# Side-chain changes in a minibinder against an Actinomycetes cytoplasmic protein

The binder covers a surface of strands and loops on a cytoplasmic protein from Actinomycetes, where exposed aromatic and aliphatic side chains lie among lysines and arginines. The 64-residue minibinder meets this surface with two helices.

Target sequence: MSAAGDRLQDTARRAALALPDVSHGYPFTPGLDVYKVAGKVFLIVTEDPDEQIITVKCEPEHARAQERGHASITPGRYLDKRHWISLGPGPGITERLVTDAVEDSYDLVAGQLPRRDRPSVR

Starting binder sequence: MTEEERLKFQRENAKEVLTILKFVIKKLKIKSKEDKLKALEKAAKEFPKKAREFMFEEFLKYIQ

Predicted complex (target, then binder):
Amino acid sequence: MSAAGDRLQDTARRAALALPDVSHGYPFTPGLDVYKVAGKVFLIVTEDPDEQIITVKCEPEHARAQERGHASITPGRYLDKRHWISLGPGPGITERLVTDAVEDSYDLVAGQLPRRDRPSVR
Amino acid sequence: MTEEERLKFQRENAKEVLTILKFVIKKLKIKSKEDKLKALEKAAKEFPKKAREFMFEEFLKYIQ
């Protein structure tokens, strides 16, 4: 485990928990902290000390741009690689980038919810 | 939202969870049918009954 990996994951958790109607837990395995809005996954925190990453939903064109621009951003591990990216610590992986990625994922996922199931505000 | 639209939404969400589950089963090297079904039950715990039935049906195709 690394300080940069800890910082990345702490940033992601704080950003997620600042958003309305977020729940999280370990539905699959103790090392995979899954964040949901209205039952839909928007953030996965992989707690493996040898693979400290987060995984978020991302618009396909933006996902490709992020992957090209950052060595530490790869196609999403657990899910549809067209719409999900995984972020590890590395050059250019700032707290601002991580926070924006989590918030953007939340917005994408919340926008897919039925109108009456959507959180009121962020 | 119609009942049909709600069911479709729940099934799409369930498919995402099944995708994650299959990855986890592979990474953890869970081999037995019984243990795979236990993992499904845990992952499906918060889903409504119809969505859980859909998940079970889809998952059986995976573990054949």

All structures and effects on binding are computed, and none has been tested experimentally. Each round changes the template, the best design up to that point.

## Round 1: I20K

Ile20, in binder helix 1, rests against target Phe28, Tyr78 and Leu79. Predicted binding after I20K is far weaker, and the template stands. The variant has no reliable pose, probably because this hydrophobic patch cannot accommodate a buried charge.

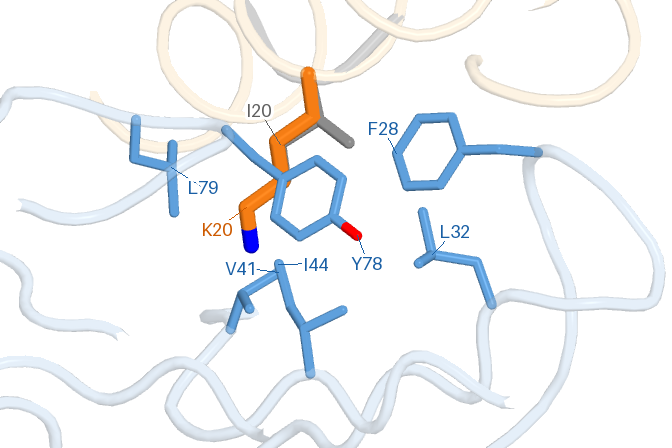
I20K laid onto the template's pose near target Phe28, Tyr78 and Leu79, with the old side chain gray, the new one orange and target residues blue. Here and below, any dashes link polar atoms that lie close in one sampled model; the description keeps to bonds found in a majority of the models.

## Round 2: F23Y

Binder Phe23, further along helix 1, lies against target Arg77 and Tyr78. The F23Y variant roughly keeps its predicted affinity and is not adopted. Tyrosine touches the same residues, suggesting that the ring does the work and the hydroxyl adds little.

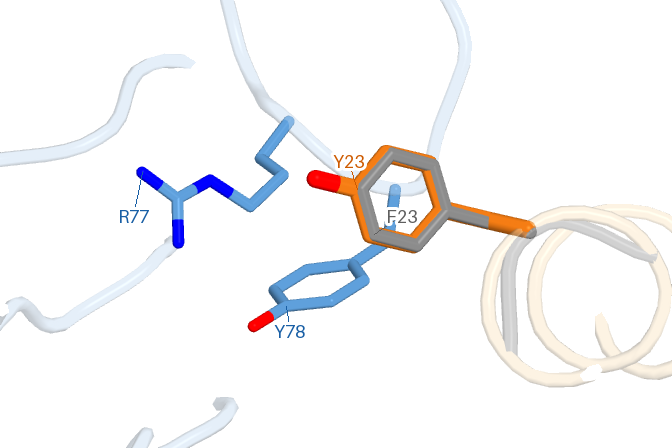
F23Y beside target Arg77 and Tyr78.

## Round 3: N13Q/F23L

Binder Asn13, in helix 1, hydrogen-bonds to the target's Gly39 backbone and touches its Lys40, while Phe23 covers target Arg77 and Tyr78. The predicted effect of N13Q/F23L on binding is unfavorable, so the pair is dropped. Gln13 bonds to the backbone of target Ala38 and Gly39 but leaves Lys40, and Leu23 retains only Tyr78. Either loss could be responsible.

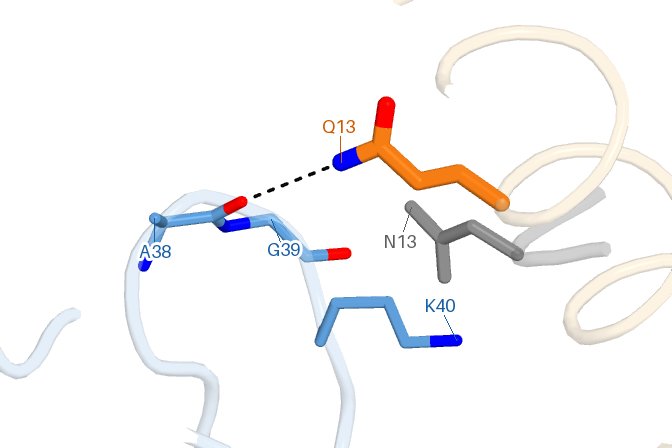
N13Q beside target Ala38, Gly39 and Lys40.

## Round 4: V17S/T19S

In binder helix 1, Val17 touches target Phe28 and Thr19 touches target Leu79. V17S/T19S boosts predicted binding and becomes the template. Ser17 still meets Phe28, and Ser19 hydrogen-bonds to the target's Tyr78 backbone. Binder Glu16 gains a bond to the target's Val41 backbone, and binder Lys27 pairs with target Asp48. Smaller side chains may let the helix settle differently.

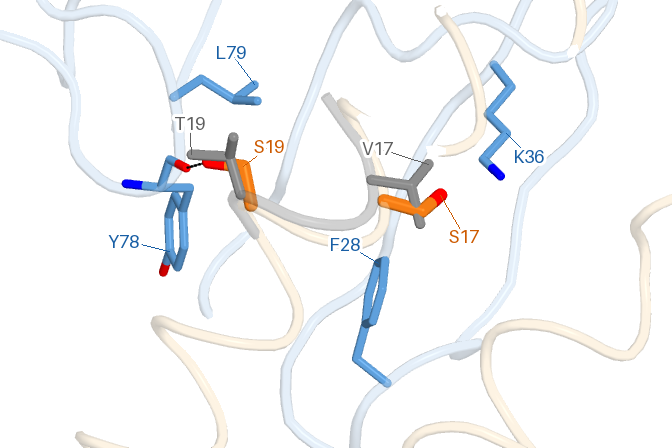
V17S/T19S with target Phe28, Lys36, Tyr78 and Leu79.

## Round 5: S19T

S19T restores threonine where binder Ser19 bonds to the target's Tyr78 backbone. The sequence containing S19T is predicted to bind more tightly and becomes the template. Thr19 trades that bond for contact with target Leu79, which its methyl group probably suits. Only V17S now differs from the start, so the previous gain appears to come from that change, although the contacts at position 17 do not explain it.

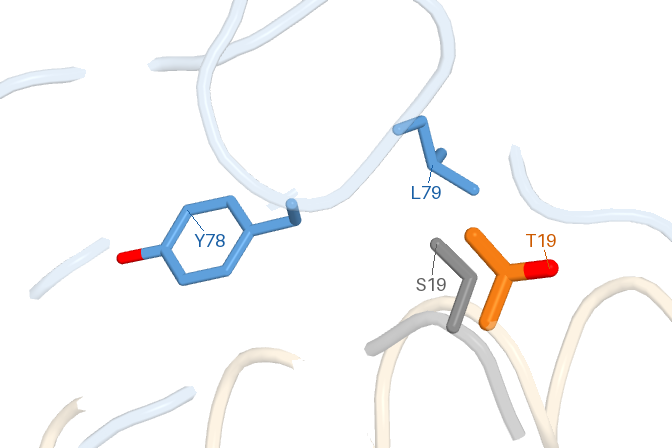
S19T beside target Tyr78 and Leu79.

## Round 6: L21V/F23T

Binder Leu21, in helix 1, contacts target Phe28, and Phe23 contacts target Arg77 and Tyr78. Modeled binding after L21V/F23T is much weaker, and the template is retained. Val21 still reaches Phe28, but Thr23 loses Arg77. Both replacements are smaller and beta-branched, so either could weaken packing or the helix itself.

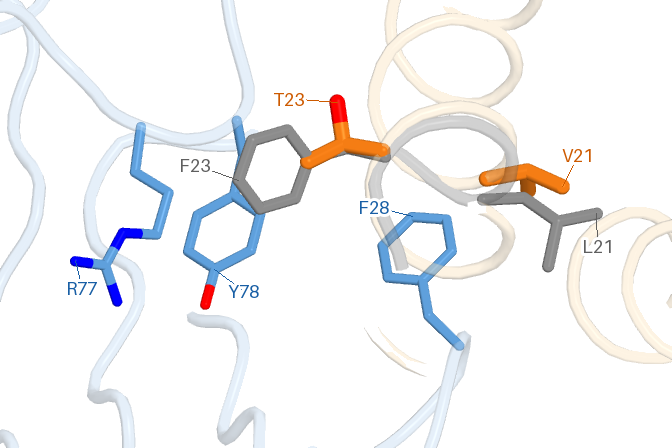
L21V/F23T with target Phe28, Arg77 and Tyr78.

## Round 7: N13E

In this template, binder Asn13 hydrogen-bonds to target Lys40 and the Ala38 backbone, and touches Gly39. The N13E variant loses much of its predicted affinity and is discarded. Glu13 touches Gly39 and Lys40 but forms neither bond. A likely cause is that a carboxylate cannot donate a hydrogen bond to a backbone carbonyl.

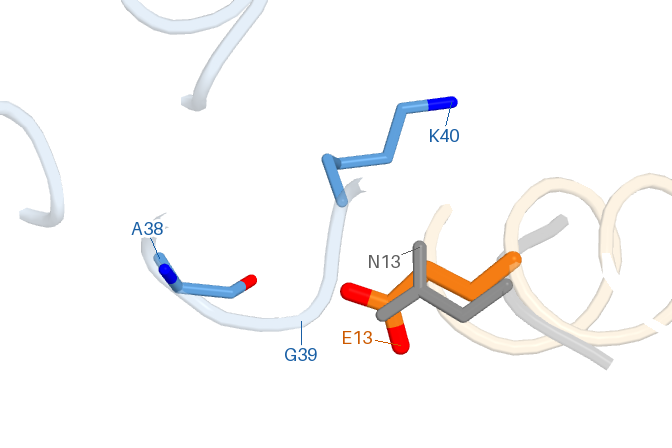
N13E beside target Ala38, Gly39 and Lys40.

## Round 8: K42R

Lys42, in binder helix 2, bonds to the target's Tyr26 backbone and lies against its Pro27. The computed effect of K42R on binding is neutral, and lysine stays. Arginine preserves the charge and both contacts, and its added contact with target Thr29 apparently contributes little.

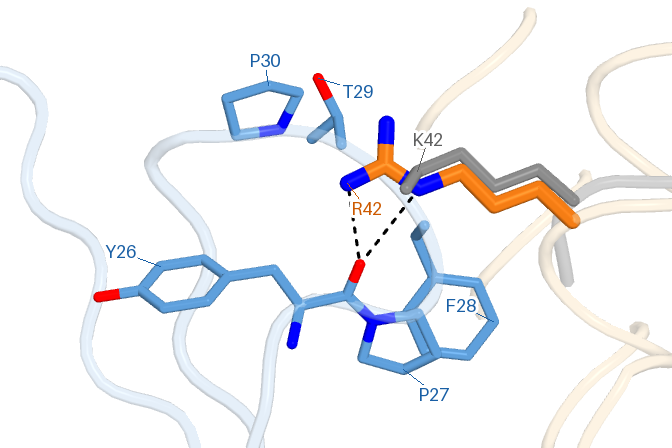
K42R beside target Tyr26, Pro27 and Thr29.

## Round 9: E16Q

Binder Glu16, in helix 1, touches target Val41 and hydrogen-bonds to its backbone. In this binder, E16Q does not appreciably alter predicted binding and is not kept. Gln16 makes the same contacts, suggesting that shape and hydrogen bonding matter more than charge in this template.

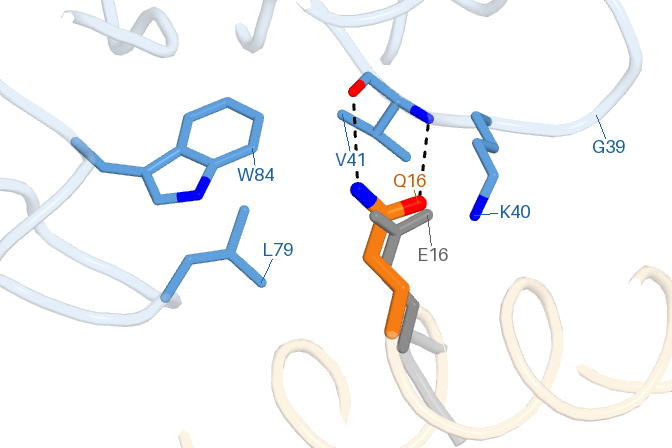
E16Q near target Lys40, Val41 and Leu79.

## Round 10: N13D/S17W

Binder Asn13 engages target Ala38 through Lys40, and Ser17 touches target Phe28. The sequence containing N13D/S17W is expected to bind far more loosely and is set aside. No dependable pose emerges. Loss of the amide donor, crowding by tryptophan, or both could account for this.

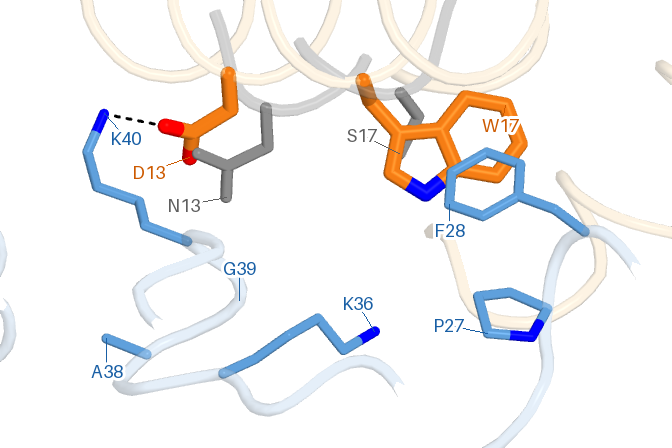
N13D/S17W with target Phe28, Ala38, Gly39 and Lys40.

## Round 11: L21P/F23W

This pair replaces binder Leu21, on target Phe28, and Phe23, on target Arg77 and Tyr78. Predicted binding after L21P/F23W is far weaker, leaving the template in place. The variant cannot be positioned with confidence. Proline probably disrupts helix 1, although the larger ring may also contribute.

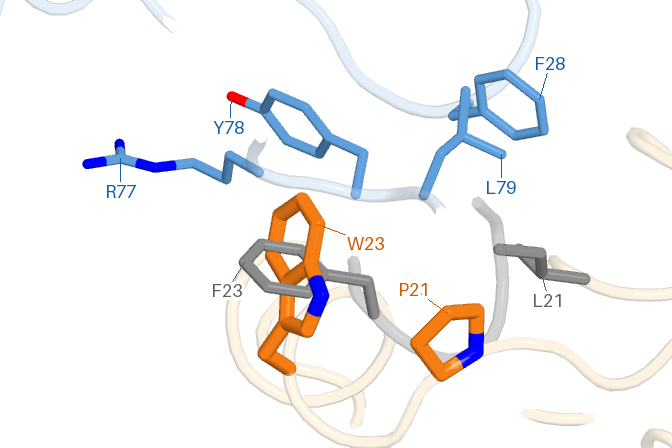
L21P/F23W laid onto the template's pose near target Phe28, Arg77 and Tyr78.

## Round 12: N13S/K42R

Binder Asn13 bonds to target Ala38 and Lys40, while Lys42 meets target Tyr26 and Pro27. The N13S/K42R variant loses predicted affinity and is dropped. Ser13 bonds only to the target's Gly39 backbone, and Arg42 merely grazes Pro27. Because K42R alone is neutral, the short serine is the likelier cause.

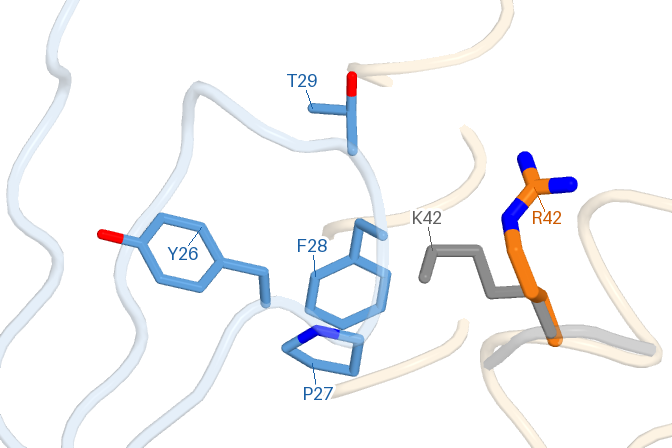
K42R near target Tyr26, Pro27, Phe28 and Thr29.

## Round 13: E16Y

E16Y puts a ring where binder Glu16 bonds to the target's Val41 backbone. Its predicted effect on binding is strongly unfavorable, and glutamate stays. Tyr16 loses that bond and only brushes target Lys40, Lys57, Leu79 and Gln112. The rigid ring seems to fit poorly where flexible glutamate and glutamine both serve.

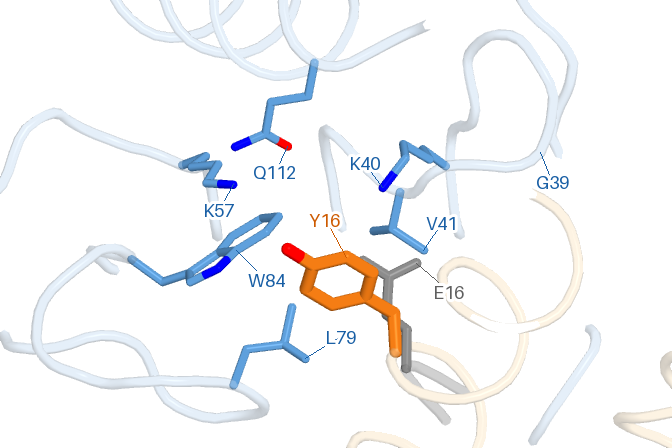
E16Y among target Lys40, Val41, Lys57, Leu79 and Gln112.

## Round 14: E46W

Glu46, in binder helix 2, forms a salt bridge with target Lys36. E46W boosts modeled binding and becomes the template. Trp46 spreads across target His24, Gly25, Pro27, Val34 and Lys36, and its backbone hydrogen-bonds to that lysine. Burying this broad patch probably outweighs the lost salt bridge. Meanwhile, binder Glu16 shifts from target Val41 to Lys57 and Leu79, and Ser17 leaves target Phe28.

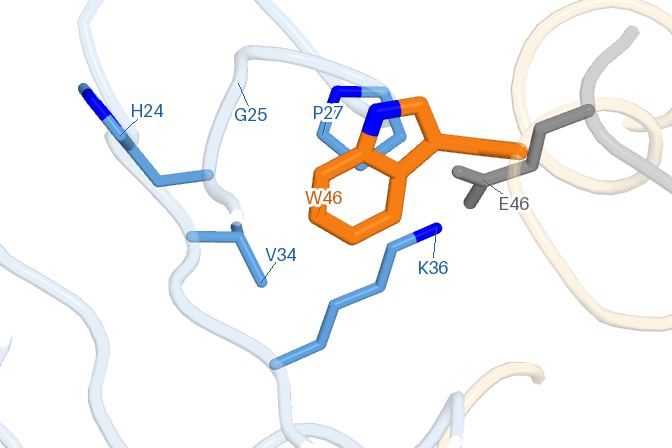
E46W with target His24, Gly25, Pro27, Val34 and Lys36.

## Round 15: K36L

The binder's own Lys36, in helix 2, has no consistent contact with the target. The sequence containing K36L is predicted to bind far more loosely and is rejected. It yields no trustworthy pose. Interface contacts do not explain this, though an effect on the binder's fold is possible.

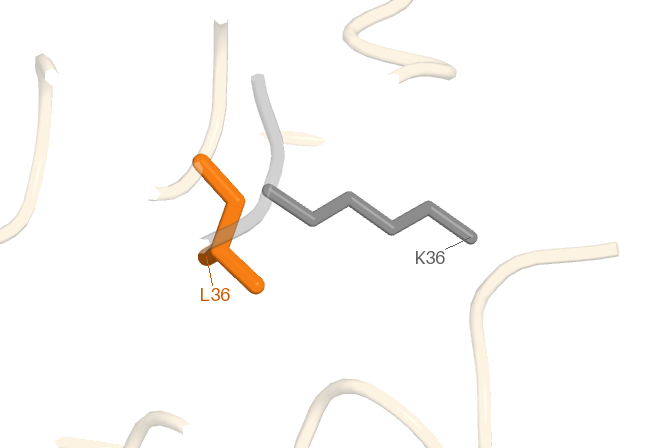
K36L on the binder, with no target residue close enough to draw.

## Round 16: N13Q/W46L

Binder Asn13 now bonds to the target's Gly39 backbone and touches its Lys40, while Trp46 covers the patch around target Pro27. Computed binding after N13Q/W46L is much weaker, and neither change is kept. Gln13 bonds to the target's Ala38 backbone instead, and Leu46 makes no lasting contact. Losing the ring plausibly matters, but N13Q also appears in the unfavorable pair of round 3 and may share responsibility.

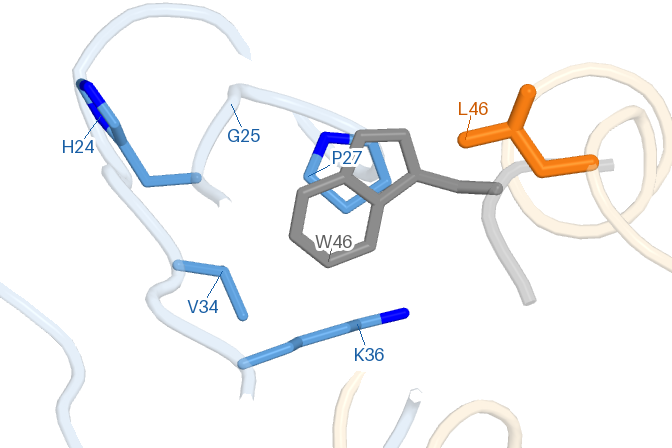
W46L with target His24, Gly25, Pro27, Val34 and Lys36.

## Round 17: N13D

N13D replaces the amide of binder Asn13, bonded to the target's Gly39 backbone, with a similarly sized carboxylate. The variant loses much of its predicted affinity and is not adopted. Asp13 still touches target Lys40 but lacks the backbone bond, which supports the need for a donor here.

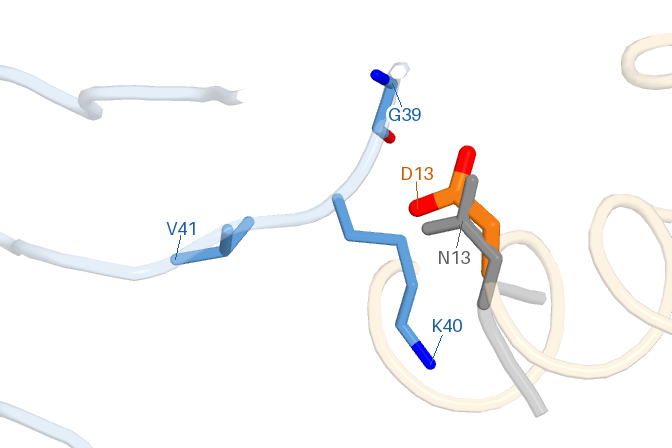
N13D beside target Gly39, Lys40 and Val41.

## The V17S/E46W design

The best design overall is the template from round 14, which carries V17S/E46W. It is predicted to bind far better than the start, and its interface is modeled with confidence.

Final binder sequence: MTEEERLKFQRENAKESLTILKFVIKKLKIKSKEDKLKALEKAAKWFPKKAREFMFEEFLKYIQ

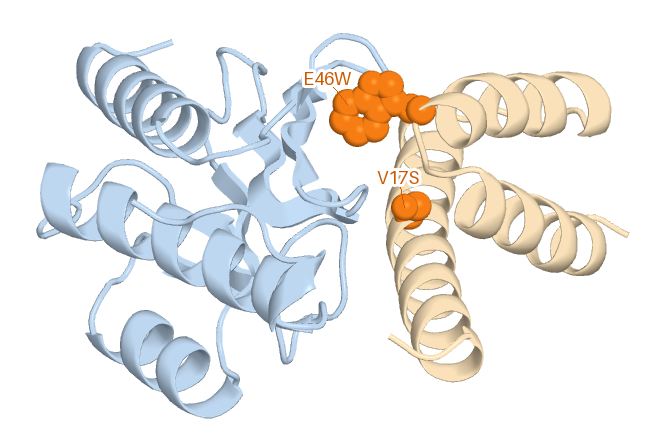
The final complex, with the target pale blue, the binder pale orange and the V17S/E46W side chains as orange spheres.

The predictions favor a hydrophobic center in which binder Ile20, Leu21 and Val24 gather around target Phe28. Beside it, they prefer threonine to serine at binder position 19, against target Leu79, and accept phenylalanine or tyrosine at 23, against target Arg77 and Tyr78. Tryptophan at 46 extends the interface over target Pro27 and Val34.

At the binder's polar positions, they favor asparagine at 13 to bond with the target backbone near Gly39, glutamate or glutamine at 16, and a small serine at 17. They argue against lysine at 20, acids at 13, tyrosine at 16 and leucine at 36. Paired changes also suggest, less conclusively, avoiding proline in helix 1, bulk at 17, and loss of the rings at 23 and 46.